Nanobody design against a Streptomyces anti-sigma factor antagonist

The target is an anti-sigma factor antagonist from Streptomyces, possibly a single domain of the full protein. Its site is a set of strands and adjoining loops, where hydrophobic side chains lie among charged ones.

Target sequence: MGTHHVTFGLRHRTMGDTLLLLPRGELDAWADQELFPRIADLLDRPGDPALSGVVVDLGAVTFLDAGGLRLLVRLRNRTCLSGTELRLARTPAKVRRVLRLSRLERTFTFLDEPRSPCDKASGRGVPA

Starting nanobody (VHH, 112 residues): EVQLVESGGGLVQAGGSLRLSCVASGITSLSYEMAWYRQPPGNERDWVATIVGDFTYYADSVKGRFTVSRDNAKNTLYLQMNSLEPEDTATYYCWDGKRKIWGQGTLVTVSS

Numbering is sequential along each chain, with no antibody scheme. The strands of the site contribute R13, M15, T18, L20, V55, D57, E85, R87 and A89, and the loops contribute G16, D17, S52, R90 and L111 through S116. All structures here are predicted, and the binding outcomes are computed from them rather than measured. Mutations are always in the binder. Each design is built on and compared with the reference, the best design so far, which is initially the starting nanobody.

The G97D variant shows much poorer predicted binding. G97, in CDR3, only grazes target E85 and R87, and with aspartate there the model finds no reliable pose. A carboxylate this near E85 may be repelled.

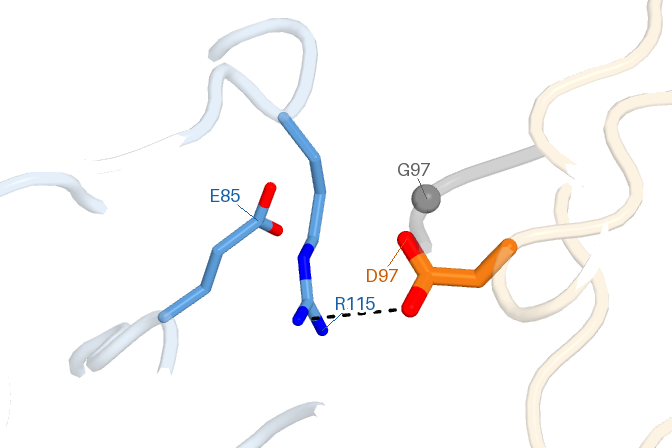
G97D near target E85 and R115, with the old side chain gray, the new one orange and target residues blue. These views use one predicted model apiece and draw its polar contacts as dashes; the discussion ignores those that don't recur across predictions.

For K100G, the call is that predicted binding is down. K100, in CDR3, forms a salt bridge with target E85, though it also sits near the like charge of R87. Glycine merely brushes target G125. The pose shifts, so binder V52 gains packing on target T18 while binder D54 loses its salt bridge to target R13. Giving up the E85 contact probably contributes to the drop.

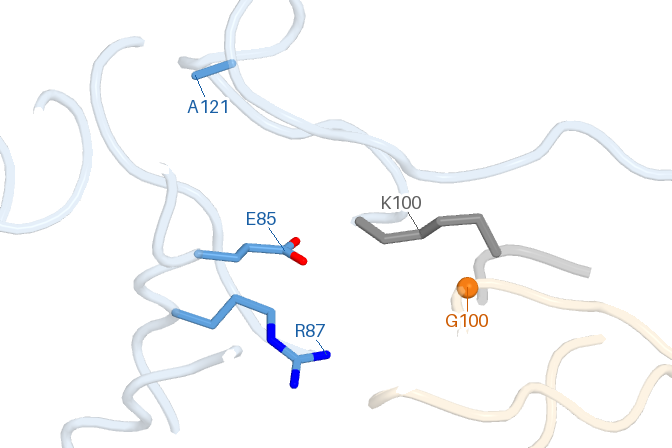
K100G with target E85, R87 and A121.

With G53D, binding to the target drops sharply, per model. G53, in CDR2, lies just within reach of target M15, and the variant has no dependable pose. The loop may need glycine's small size or backbone freedom.

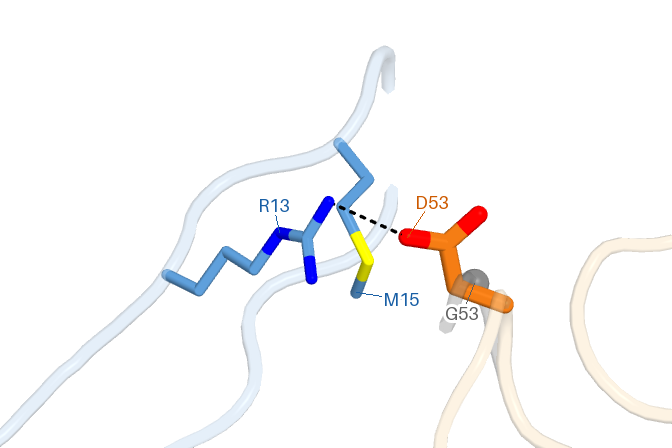
G53D with target R13 and M15.

The I101F variant shows essentially unchanged predicted binding, so I101 stays. This CDR3 residue hardly reaches target R124, and phenylalanine finds no lasting contact in a shifted pose. The position seems peripheral to the interface.

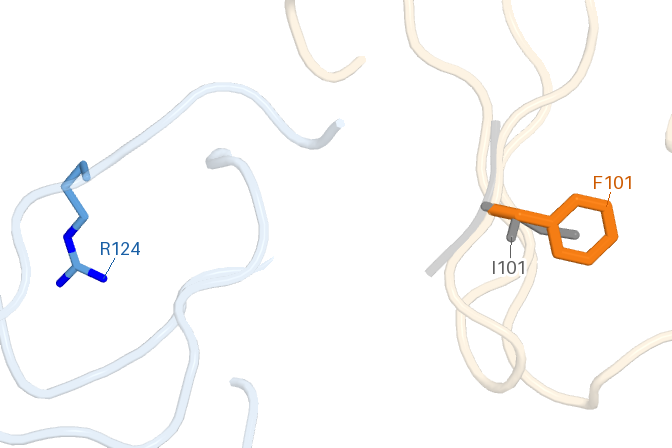
I101F with target R124.

The prediction for Y57K is that binding is far down. Y57, in CDR2, hydrogen-bonds to target D57 and packs against D57, A89, R90 and L111. With lysine, no convincing pose emerges. Lysine could in principle pair with the aspartate, but it lacks the broad ring that probably fills this spot.

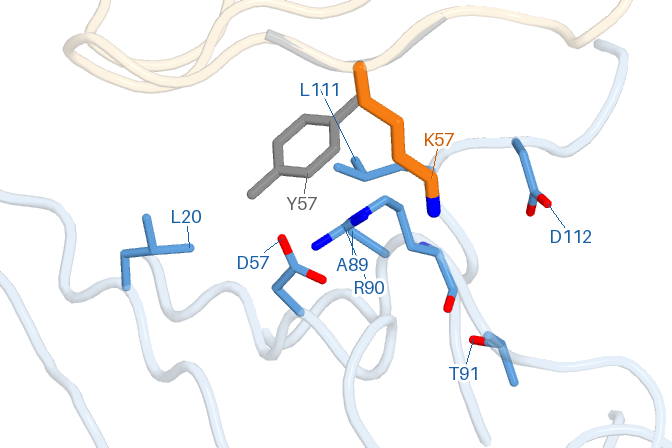
Y57K laid onto the reference pose, with target D57, A89, R90 and L111.

On making F55D, binding falls steeply, per model. F55, in CDR2, rests on target R13, M15 and L20, whereas the aspartate variant cannot be placed with confidence. Despite the nearby arginine, this largely hydrophobic patch appears unsuited to a small charged group.

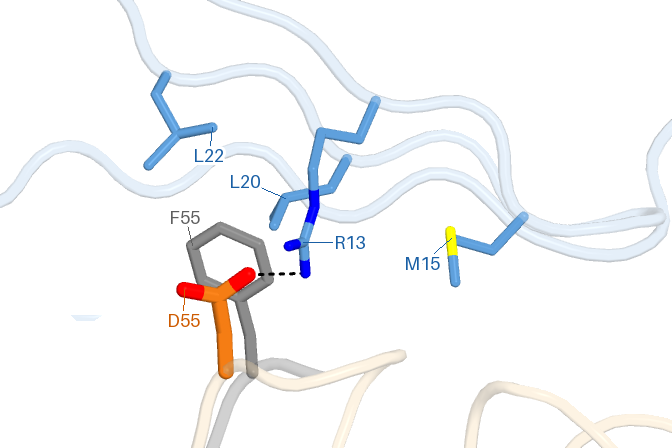
F55D with target R13, M15, L20 and L22.

The V52S variant shows much weaker predicted binding. Binder V52, in CDR2, packs against target V55, and serine leaves the pose uncertain. A smaller, polar side chain presumably cannot replace that hydrophobic contact.

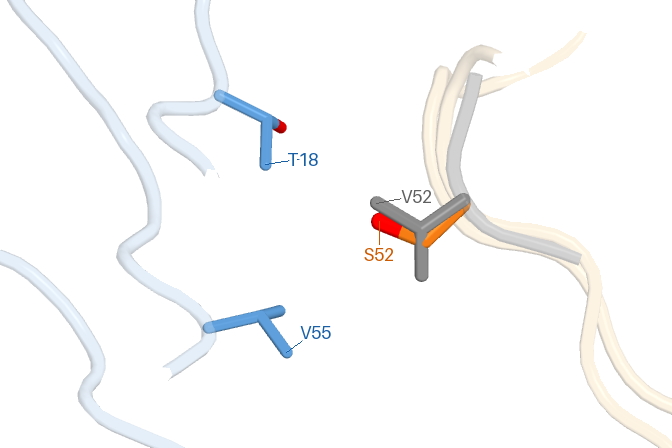
V52S laid onto the reference pose, with target T18 and V55.

The call for Y32V+V52T+F55Q is that predicted binding is sharply down. In the reference, Y32 of CDR1 lies against target M15 and G16, V52 against target V55, and F55 against target R13, M15 and L20. The variant has no reliable pose. It reduces hydrophobic surface at three places at once, and no one mutation can be blamed.

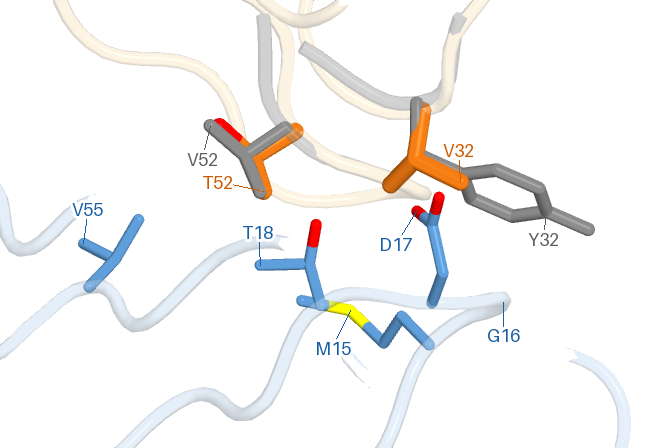
Y32V and V52T with target M15, G16, T18 and V55.

With D54E, binding holds about steady, per model, and D54 is kept. In CDR2, the aspartate forms a salt bridge with target R13, while the longer glutamate only skims R13 and M15. That bridge therefore seems to contribute little.

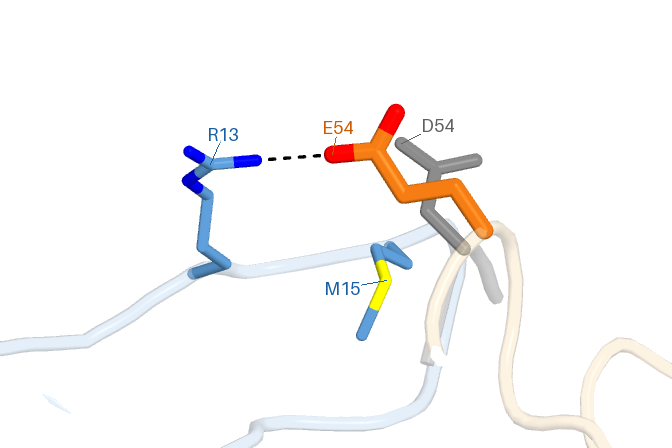
D54E with target R13 and M15.

The E33I variant shows much better predicted binding and becomes the reference. E33, in CDR1, packs on target R87 and forms a salt bridge with it. Isoleucine keeps the packing and adds target T18 as the pose shifts. Nonpolar contact is probably worth more here than the ion pair, since a charged group is costly to strip of water.

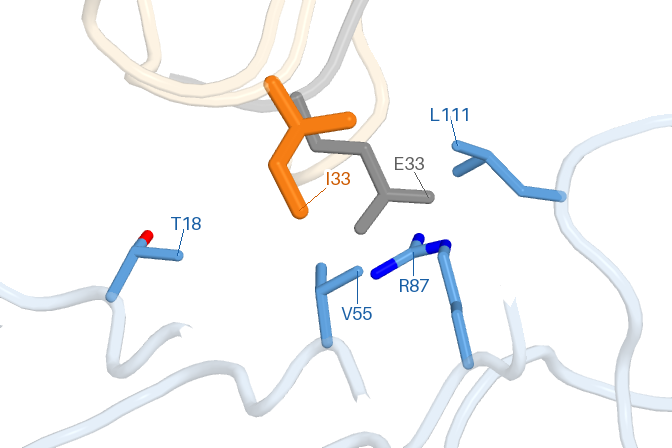
E33I with target T18, V55, R87 and L111.

For Y32W+F55V+K100H, predicted binding is up, and all three mutations carry forward. W32 covers target M15 and G16 as tyrosine does. Binder V55 keeps only L20 of phenylalanine's three partners. H100 replaces the salt bridge to target E85 with a hydrogen bond and packing, hydrogen-bonds to the target P114 backbone, and removes a positive charge from beside R87. Binder K98 also gains packing on target S52. The histidine contacts look helpful, but this design cannot apportion the gain.

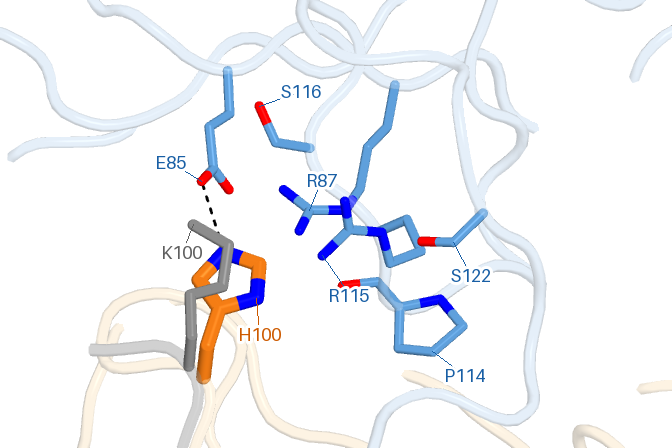
K100H with target E85, R87, P114 and S116.

With W32L+G53W+Y57H, binding drops heavily, per model, and no credible pose remains. The design removes the ring on target M15 and G16, puts a bulky residue where glycine skims M15, and shortens the side chain that reaches target D57. Any of these could be responsible.

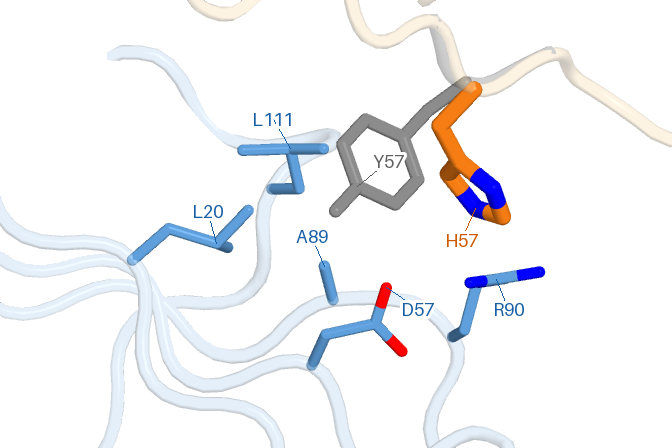
Y57H laid onto the reference pose, with target D57, A89, R90 and L111.

The Y57H+K98L+H100K variant shows far poorer predicted binding, in a different pose. H57 leaves the tyrosine's site to pack on and hydrogen-bond with target D17. In CDR3, K98 has a salt bridge to D17 and packs on target S52, whereas L98 lands on target L20. K100 lacks histidine's bonds to target E85 and P114 and lies against the like-charged R13. Losing several polar anchors together may be what lets the binder move.

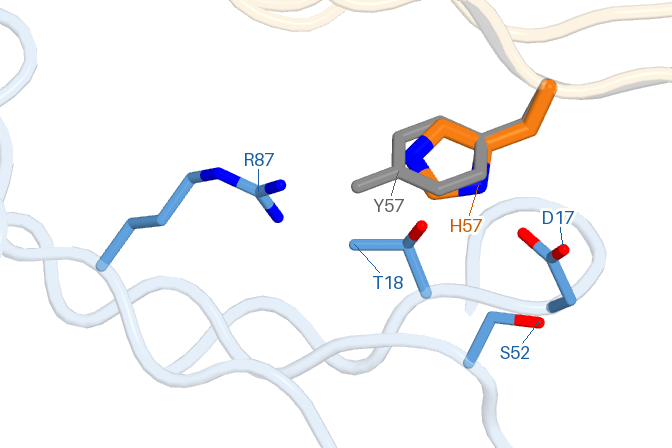
Y57H with the old binder laid onto the new pose, near target D17, T18, S52 and R87.

The call for the reversion V55F is that predicted binding is down. Valine touches target L20, and phenylalanine touches both L20 and R13, so the contacts do not explain the loss. The comparison does isolate this position, showing that valine is favored in this background.

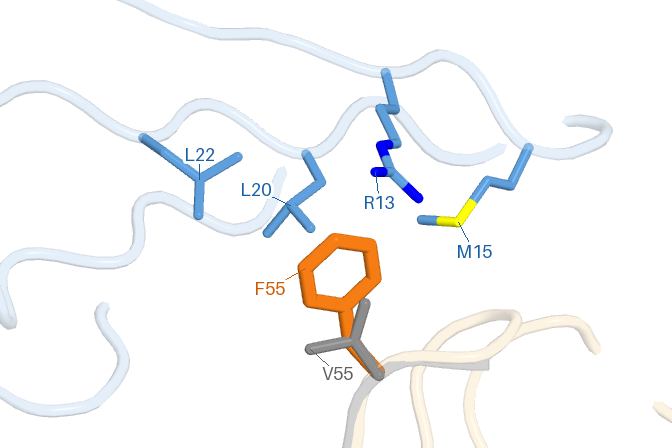
V55F with target R13, M15, L20 and L22.

With G97Q, binding rises, per model, and this design becomes the reference. Where glycine scarcely meets target E85 and R87, glutamine hydrogen-bonds to E85, and binder I33 gains packing on target V55. A neutral amide can donate a hydrogen bond to the carboxylate, which plausibly explains why it fares better than aspartate did.

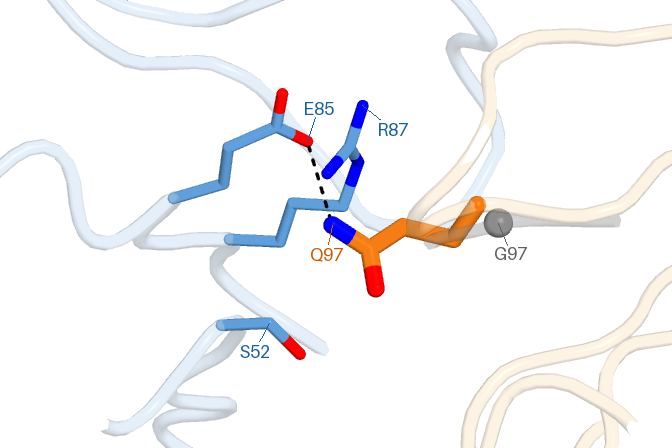
G97Q with target S52, E85 and R87.

The I33T+V52I+Q97T variant shows much poorer predicted binding. T33 exchanges packing on target T18 and V55 for a hydrogen bond to T18. I52 adds target M15 and T18 to its contact with target V55, and binder V55 also reaches M15. However, T97 loses the hydrogen bond to target E85, and H100 loses its bonds to target S116 and the P114 backbone. These losses seem to outweigh the added packing, though the mutations cannot be separated.

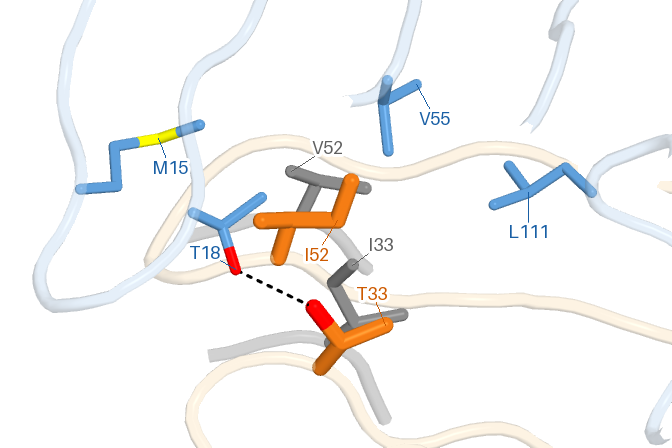
V52I and I33T with target M15, T18, V55 and L111.

The best design overall is Y32W+E33I+F55V+G97Q+K100H. It has a confidently modelled interface and far better predicted binding than the starting nanobody.

Final sequence: EVQLVESGGGLVQAGGSLRLSCVASGITSLSWIMAWYRQPPGNERDWVATIVGDVTYYADSVKGRFTVSRDNAKNTLYLQMNSLEPEDTATYYCWDQKRHIWGQGTLVTVSS

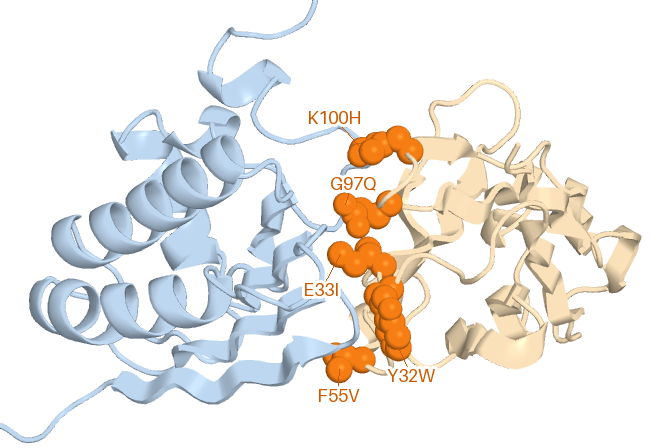
The final complex, with the target pale blue, the binder pale orange and side chains that differ from the start as orange spheres.

Against this target, the predictions favor hydrophobic packing from CDR1 and CDR2. That means an aromatic ring at binder position 32 over target M15 and G16, isoleucine at 33 and valine at 52 against target V55, and valine at 55 on target L20. Binder Y57 supplies both a ring and a hydrogen bond at target D57, and glycine is best left at binder position 53.

In CDR3, they favor neutral hydrogen-bonding side chains, Q97 and H100, facing target E85, with K98 paired to target D17. Binder Y37, W47, W95 and W102 lie along the target loop from D112 to P114, but are untested. Binder positions 54 and 101 tolerate the conservative changes tried.

The predictions disfavor aspartate at binder positions 53, 55 and 97, serine at 52, lysine at 57 and glycine at 100. A salt bridge is not by itself a reason to keep a residue, since the largest modelled improvement comes from exchanging one for hydrophobic packing.